# Fitting a Nanobody to a DUF3617 Domain-Containing Protein

A protein surface that mixes exposed hydrocarbon with polar groups poses a chemical problem. A binder gains by shielding leucine, phenylalanine and methionine side chains from water, but it pays for any neighboring amide or hydroxyl that it buries without a hydrogen-bond partner. The target here, a DUF3617 domain-containing protein, presents such a surface across its strands and loops. All structures and outcomes below are a model's predictions, plausible but unverified by measurement.

Target sequence: MTALLLTASAPVFAVAMQPGEWEFNSTTTSPLFATAQNSVFKYCVTKQDADNPEAWMARQSEKGECKLTPGERTADSMKWKMSCPRTNLHGSGAARLTGPATLEGEMKLAGNFQGHAVQMSTRMSGKRLGPCKS

Starting nanobody sequence: QVQLQESGGGLVQPGGSLRLSCAASGSTSSIILMGWYRQVPGKERELVATIVLGALKFFADSARGRFTISRGNAKNTVYLQMNNLKPEDTAVYYCWSKRIPNLSKDTWGQGTQVTVSS

Structure prediction before any mutation:
């Protein structure tokens, strides 16, 4: 659930991304945490997801805490913006393919709580494991 | 100035569930995050779950998929729902919070024992 929001970068590689089951590892840091927060999840990247990352982002935005808006895109990279209305956080992300079955990405969220800056950064990596199980 | 009171611990069989509660009192409007740590005797406390700004949720690997964290209708209460409990989940569970302006100072509850034993 929350891991899917943090992995909205998966559609960024839709043009060159191989369909299949992918495993994503993310690490979120913030001055709010003494210890980085880690997340691991799997996602089935379909050919439809790979061919149309903007539609994929729209579907993820309907289900999540944050809205994702596509930005600059190349054959192997994509950027996006994020707006999270419940927490009044805003931010952006970027991801790129680092090989035919690997990616790297990052996201940043920032905002203000009663006059104090709130900032969180996420780094993400992904790798294709094989065909989707379902 | 912020006080945290845990409840809901106890003895449960493997595979069972428990719901821990943490009620915050005092100057609670400045709380920016709440969460749960746990401690096995002889080991350091380990982070279990965190909820930031009442909405953004984070989990340790050991808790992911089995535990959920939520904020109650009264904004000063946070719950940890623990499902499919295992003997290695046995620990004292501590509620924990941070508030502005002093983010380096943590507030801790007194702890509640969770025991998973057949």
């Amino acid at each position: 659930m929350t891991a899917l929001l943090l992995t909205a970068s998966a559609p960024v590689f839709a043009v060159a991304m191989q369909p299949g089951e992918w495993e994503f590892n993310s690490t979120t840091t913030s001055p709010l945490f003494a210890t980085a927060q880690n997340s691991v999840f799997k996602y089935c990247v379909t050919k439809q997801d790979a061919d149309n990352p903007e539609a994929w982002m729209a579907r993820q935005s309907e289900k999540g805490e944050c809205k994702l808006t596509p930005g600059e895109r190349t054959a192997d990279s994509m950027k996006w913006k994020m707006s999270c209305p419940r927490t009044n956080l805003h931010g952006s992300g970027a991801a790129r393919l680092t090989g035919p079955a690997t990616l790297e990405g990052e996201m940043k969220l920032a905002g203000n709580f009663q006059g104090h800056a709130v900032q969180m950064s996420t780094r993400m990596s992904g790798k294709r494991l094989g065909p989707c199980k379902s | 100035q912020v006080q945290l009171q845990e409840s809901g611990g106890g003895l449960v069989q493997p595979g069972g569930s428990l719901r821990l509660s943490c009620a915050a009192s005092g100057s609670t409007s400045s709380i920016i995050l709440m969460g749960w740590y746990r401690q096995v005797p002889g080991k350091e406390r380990e982070l279990v779950a965190t909820i930031v700004l009442g909405a953004l949720k984070f989990f340790a690997d050991s808790a992911r998929g089995r535990f959920t964290i939520s904020r109650g209708n009264a904004k000063n209460t946070v719950y940890l729902q623990m499902n499919n409990l295992k003997p290695e989940d046995t620990a004292v569970y501590y509620c924990w919070s941070k508030r502005i302006p002093n983010l380096s100072k943590d507030t801790w509850g007194q702890g509640t024992q969770v025991t998973v034993s057949s």

Numbering runs sequentially along each chain, without an antibody scheme. The nanobody meets the target mainly through its binding loops, CDR1, CDR2 and CDR3. Each variant is made from the current lead, the best design so far, and compared with it.

## 1. Isoleucine 100 to serine

Changing isoleucine 100 to serine is worth a look, because it is predicted to impair binding severely. In the starting design, this CDR3 side chain lies against the target's Phe113, Gln114 and His116. With serine, the model finds no dependable placement for the nanobody. A short hydroxyl side chain probably cannot cover the target's rings as the branched hydrocarbon does. Ile100 stays.

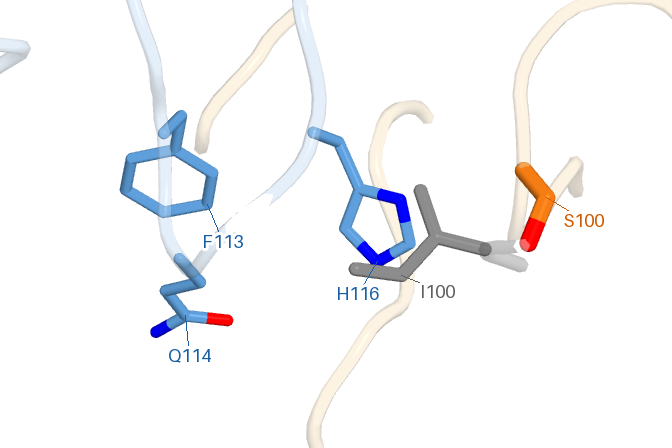
Isoleucine 100 to serine, with the old side chain in gray, the new one in orange, and target residues Phe113, Gln114 and His116 in blue. Here and below, any dashes link polar atoms that lie close in one sampled model; the description keeps to bonds found in a majority of the models.

## 2. Phenylalanine 58 to aspartate

Given phenylalanine 58 to aspartate, the model expects greatly diminished binding. This CDR2 ring sits among the target's Thr28, Phe33, Gln37 and Met120, and without it the binding arrangement becomes uncertain. Aspartate removes a broad nonpolar face and brings a charge that is costly to withdraw from water, either of which could explain the loss. The edit is dropped.

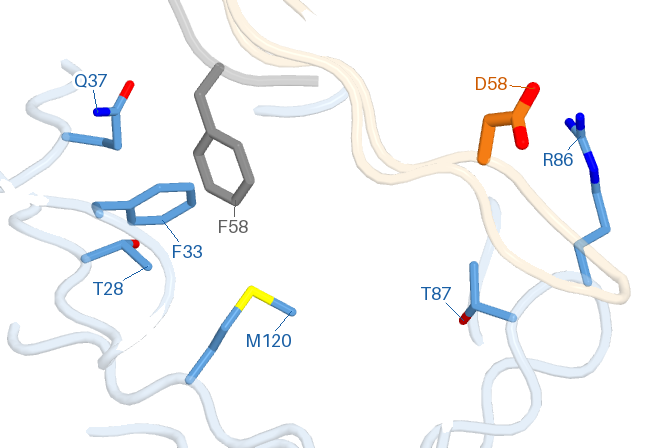
Phenylalanine 58 to aspartate, overlaid on the earlier design's pose near target residues Thr28, Phe33, Gln37 and Met120.

## 3. Phenylalanine 58 to asparagine

Given phenylalanine 58 to asparagine, the variant is expected to fall far short of the current lead in binding. Again, no reliable complex emerges. Because asparagine is neutral, charge alone cannot account for both results at this position. The likelier common cause is the loss of a large hydrophobic ring beside the target's Phe33 and Met120. The nanobody keeps Phe58.

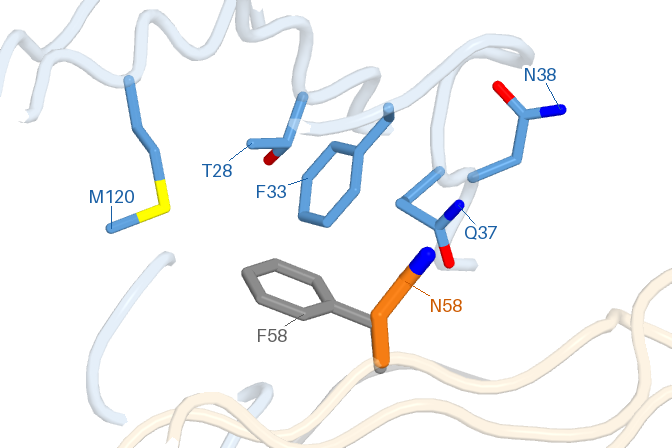
Phenylalanine 58 to asparagine, overlaid on the earlier design's pose near target residues Thr28, Phe33, Gln37 and Met120.

## 4. Valine 52 to isoleucine and proline 101 to phenylalanine

Valine 52 to isoleucine, with proline 101 to phenylalanine, registers as a regression in predicted binding. In CDR2, isoleucine meets the target's Phe33 just as valine does. In CDR3, phenylalanine rests on the target's His116, which proline only grazes. However, the nanobody's Phe58 loses target Phe33, and its Ile100 loses target Gln114. The added bulk may displace useful neighbors, though neither edit can be singled out. Both are discarded.

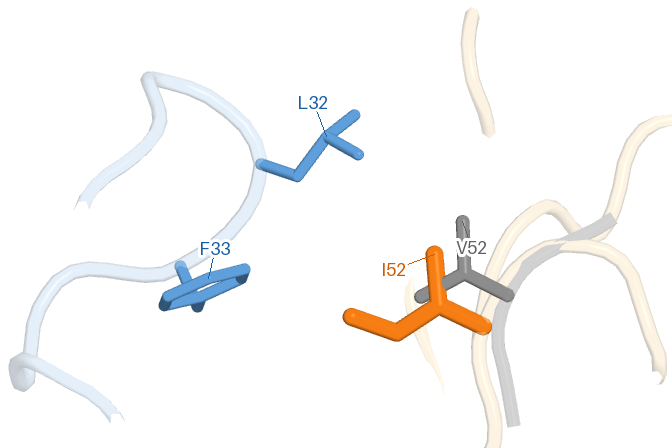
Valine 52 to isoleucine, beside target residues Leu32 and Phe33.

## 5. Isoleucine 31 to leucine and alanine 55 to methionine

Due to isoleucine 31 to leucine and alanine 55 to methionine, the modelled interaction is badly undermined. In the current lead, Ile31 of CDR1 only brushes target Phe113, while Ala55 of CDR2 skims target Glu65, Arg86 and Thr87. The variant cannot be placed with confidence, and such light contacts do not explain so large a loss. Neither edit is kept.

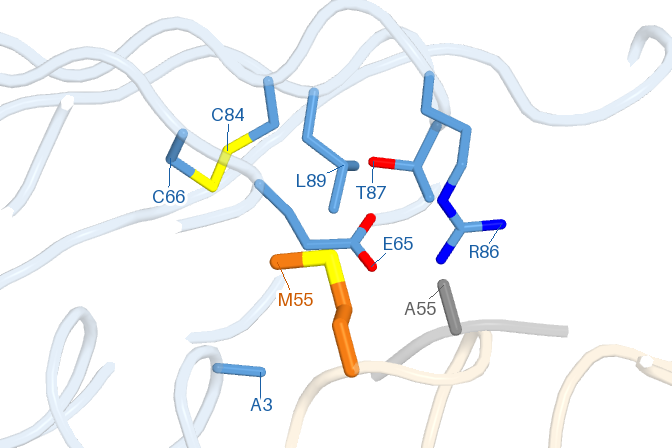
Alanine 55 to methionine, near target residues Glu65, Arg86 and Thr87.

## 6. Lysine 57 to proline

Lysine 57 to proline merits attention, because it leaves predicted binding about where it was. Neither residue at this CDR2 position holds a persistent contact with the target. Elsewhere, the nanobody's Ala55 gains target Arg86, while its Leu56 loses target Met120, its Phe58 loses target Gln37, and its Arg64 gives up a hydrogen bond to the backbone of target Asn38. The rearrangement brings no net advantage, so Lys57 remains.

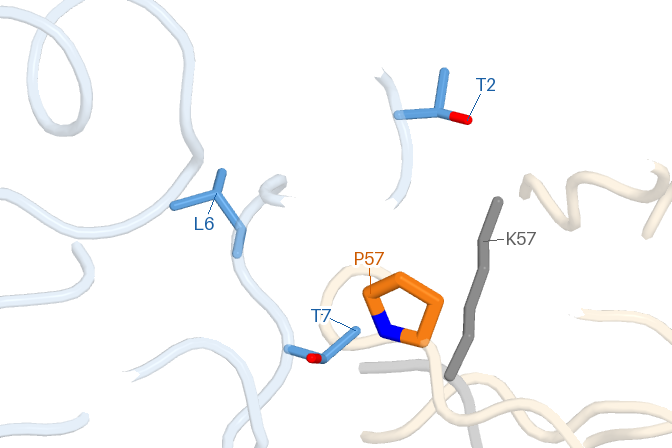
Lysine 57 to proline, with target residues Thr2, Leu6 and Thr7.

## 7. Isoleucine 100 to leucine and proline 101 to phenylalanine

With isoleucine 100 to leucine and proline 101 to phenylalanine, the model expects much weaker binding. In the current lead, this stretch of CDR3 faces the target's Phe113, Gln114 and His116, but the variant has no trustworthy docked structure. Leucine matches isoleucine in size and branches differently, so shape may matter here. However, phenylalanine 101 also appears in variant 4 and could share the blame. The pair is rejected.

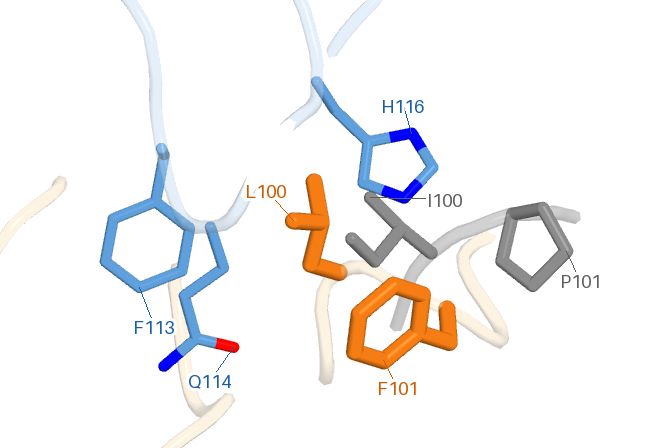
Isoleucine 100 to leucine and proline 101 to phenylalanine, beside target residues Phe113, Gln114 and His116.

## 8. Leucine 53 to tryptophan and lysine 98 to tryptophan

Given leucine 53 to tryptophan and lysine 98 to tryptophan, the variant is expected to bind far less well than the current lead. Leu53 of CDR2 nestles among the target's Thr87, Leu89 and Phe113, and Lys98 of CDR3 lies along the target's Leu32. With both replaced, the model settles on no convincing complex. One or both of the rigid indole rings are probably too large for the space, and the current lead stands.

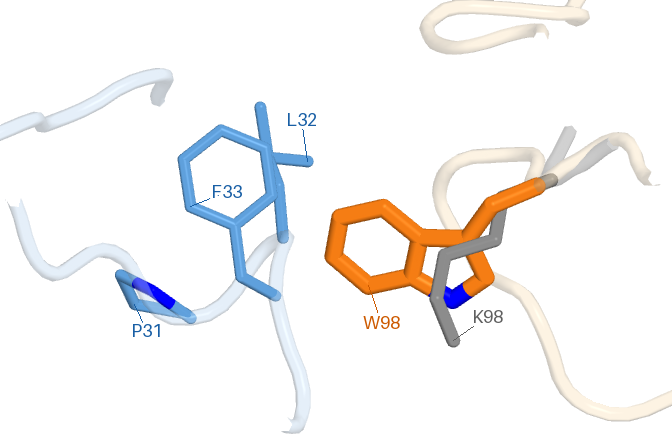
Lysine 98 to tryptophan, overlaid on the earlier design's pose near target residues Pro31, Leu32 and Phe33.

## 9. Leucine 33 to valine

Leucine 33 to valine registers as an improvement in predicted binding. This CDR1 leucine touches the target's Leu32 and Phe33, whereas valine reaches only Leu32. Elsewhere, the nanobody's Leu47 meets target Gln37, its Ala55 meets target Arg86, and its Asp61 forms a hydrogen bond with target Ser39. In exchange, its Val52 loses target Phe33, its Phe58 loses target Thr28, and its Arg64 releases the backbone of target Asn38.

A shorter side chain may let the whole nanobody seat more comfortably, framework included. This variant becomes the current lead.

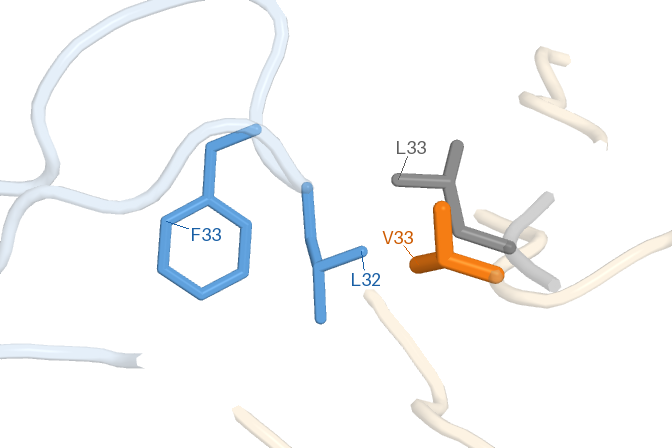
Leucine 33 to valine, beside target residues Leu32 and Phe33.

## 10. Isoleucine 32 to valine and proline 101 to tyrosine

Due to isoleucine 32 to valine and proline 101 to tyrosine, the modelled interaction is reinforced. The smaller CDR1 residue preserves contact with the target's Leu32 and Phe113. Tyrosine leans on target His116, which proline scarcely reaches, and hydrogen-bonds to target Gln114, which the nanobody's Ile100 no longer touches. The nanobody's Lys98 trades contact with target Phe33 for a hydrogen bond to the backbone of target Pro31. The new polar pairings may help, but the edits' contributions cannot be separated. Both are carried forward.

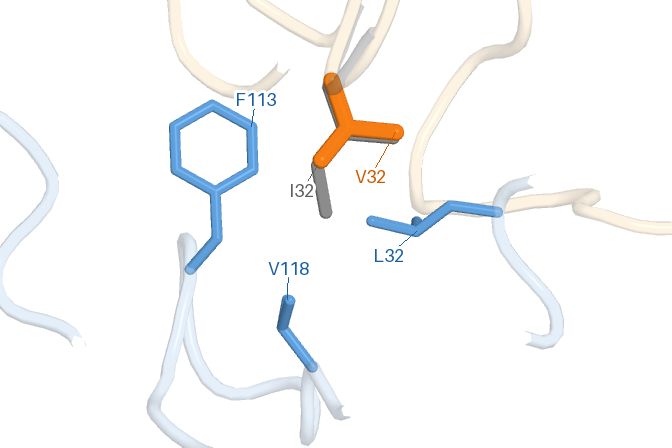
Isoleucine 32 to valine, among target residues Leu32, Phe113 and Val118.

## 11. Lysine 57 to threonine

Lysine 57 to threonine is worth examining, because it hardly moves predicted binding. Threonine, like lysine, makes no lasting contact with the target, although the nanobody's Thr50 now touches target Phe33. Together with the proline variant, this suggests that the side chain at position 57 matters little to the interface. The edit is not adopted.

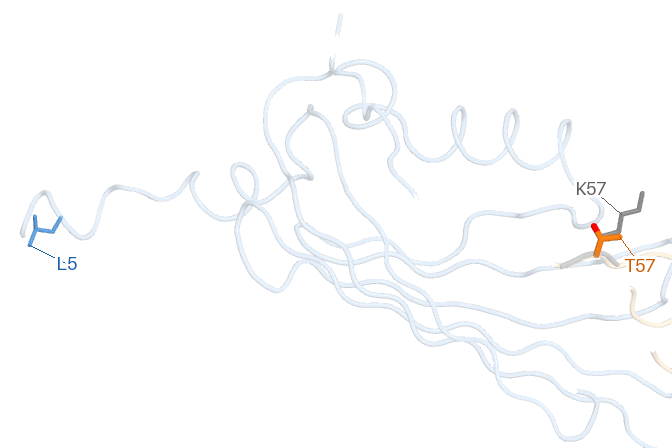
Lysine 57 to threonine, with target residue Leu5.

## 12. Glycine 54 to leucine

Given glycine 54 to leucine, the model expects diminished binding. This CDR2 glycine has no regular partner, whereas leucine reaches the target's Phe113. The nanobody's Leu53 and Lys98 also gain target Val118 and Phe33, respectively, but its Tyr101 loses the hydrogen bond to target Gln114. More hydrophobic contact is therefore no guarantee of a better design, and the loop may depend on glycine's backbone freedom. Gly54 stays.

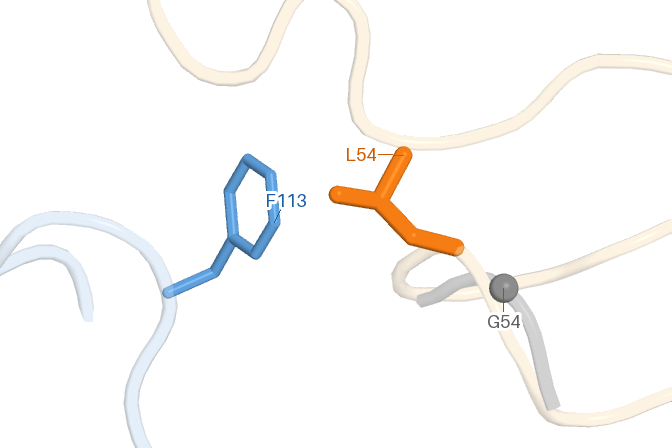
Glycine 54 to leucine, beside target residue Phe113.

## 13. Valine 52 to threonine and glycine 54 to serine

With valine 52 to threonine and glycine 54 to serine, binding is expected to fall far below that of the current lead. There, Val52 contacts the target's Leu32 and Phe33; threonine keeps Leu32 but exchanges Phe33 for Phe113. Serine, unlike glycine, touches target Thr87 and hydrogen-bonds to its backbone.

The whole nanobody shifts. Its Leu53 leaves target Thr87, Leu89 and Phe113, its Leu56 moves onto that threonine and leucine, and its Trp108 meets target Ala34. Dislodging Leu53 plausibly costs more than the new contacts return. Both edits are dropped.

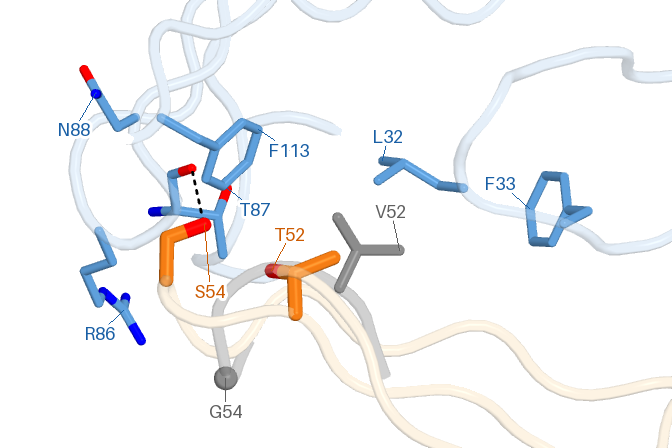
Valine 52 to threonine and glycine 54 to serine, near target residues Leu32, Phe33, Thr87 and Phe113.

## 14. Serine 30 to proline and valine 52 to alanine

Serine 30 to proline, with valine 52 to alanine, marks a step back in computed binding. In CDR1, proline presses on target Gln114, which serine only skims. Alanine, however, gives up valine's hold on target Leu32 and hardly reaches target Phe33. The nanobody's Val33, Thr50 and Leu53 gain contacts on that patch, but its Phe58 loses target Met120, and its Ser29 and Asp61 lose hydrogen bonds to target Gln114 and Ser39. Either a gap in CDR2 or a stiffened CDR1 could be responsible. Neither edit is retained.

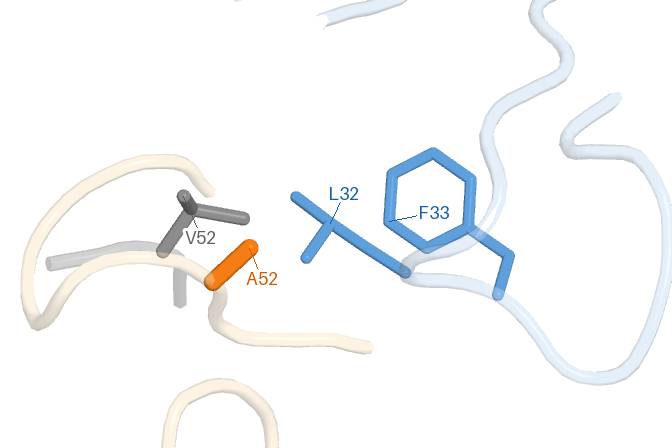
Valine 52 to alanine, beside target residues Leu32 and Phe33.

## 15. Serine 30 to arginine and leucine 103 to arginine

Due to serine 30 to arginine and leucine 103 to arginine, the predicted interaction is severely undermined. Position 30 remains at the fringe of the target's Phe113 and Gln114, while position 103 in CDR3 loses its contact with the target's Leu32. Hydrogen bonds also vanish from the nanobody's Asp61, Lys98 and Tyr101 to the target's Ser39, Pro31 backbone and Gln114, respectively. Replacing a nonpolar contact with a charge is a likely cause, although neither edit is tested alone. The current lead is unchanged.

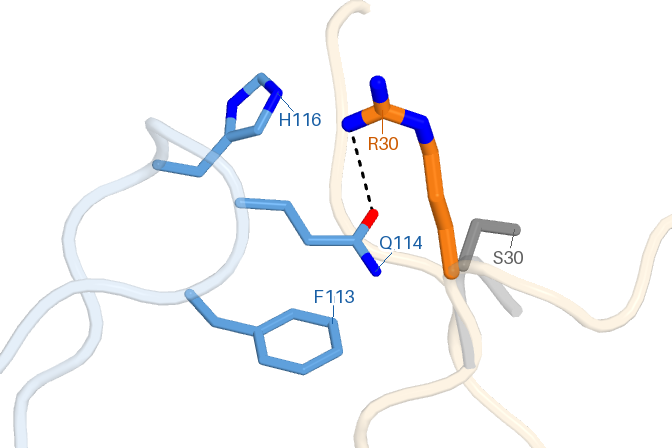
Serine 30 to arginine, near target residues Phe113, Gln114 and His116.

## 16. Tyrosine 101 to threonine and aspartate 106 to alanine

Tyrosine 101 to threonine, with aspartate 106 to alanine, is worth a look, because the pair is predicted to improve binding. Threonine gives up the hydrogen bond to target Gln114 and only grazes target His116. Farther along CDR3, alanine loses aspartate's faint contact with target Ala34. These local losses do not explain the gain.

Elsewhere, the nanobody's Thr50 meets target Phe33, and its Lys98 hydrogen-bonds to that residue's backbone. Removing bulk, charge or both may let CDR3 settle more favorably. Both edits are kept.

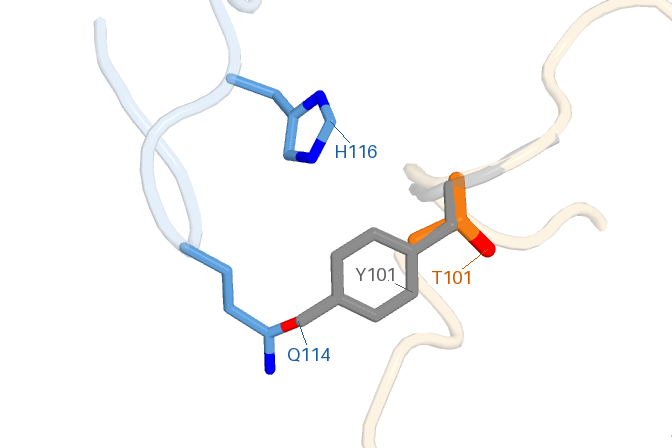
Tyrosine 101 to threonine, beside target residues Gln114 and His116.

## What this target wants from a binder

Variant 16 is the best design overall, with a confidently modelled interface and far better predicted binding than the start. Its net edits are isoleucine 32 to valine, leucine 33 to valine, proline 101 to threonine and aspartate 106 to alanine.

Final nanobody sequence: QVQLQESGGGLVQPGGSLRLSCAASGSTSSIVVMGWYRQVPGKERELVATIVLGALKFFADSARGRFTISRGNAKNTVYLQMNNLKPEDTAVYYCWSKRITNLSKATWGQGTQVTVSS

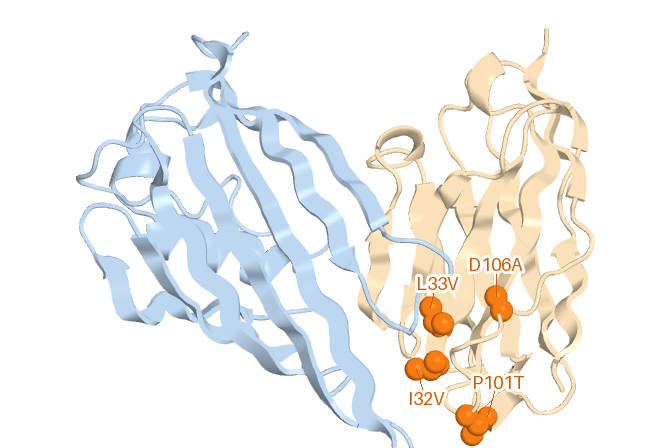
The final complex, with the target in pale blue, the nanobody in pale orange and the side chains that differ from the start as orange spheres.

The predictions favor a closely fitted nonpolar surface. On the nanobody, compact valines at 32, 33 and 52 join Leu103 around the target's Leu32. Branched aliphatic side chains at 53 and 100 flank the target's Phe113, and an aromatic ring at 58 spans the target's Thr28, Phe33, Gln37 and Met120. The nanobody's Trp96 adds cover over target Phe33 and Ala34.

Around this core, the favored design supplies hydrogen-bond partners. Its Lys98 engages the backbone of target Pro31 and Phe33, and its Ser29 backbone meets target Gln114. Its Tyr37, Thr50, Asp61 and Arg64 pair with the target's stretch from Thr35 to Val40. Nanobody position 57 appears tolerant, and position 101 needs no large ring.

The predictions discourage small polar residues at nanobody positions 58 and 100, and leucine in place of Gly54. Less certainly, because the evidence comes from paired edits, they also discourage replacing Val52, adding bulk at 53, 55 or 98, and putting a charge at 103. Overall, they favor preserving the hydrophobic anchors while selectively trimming the side chains around them.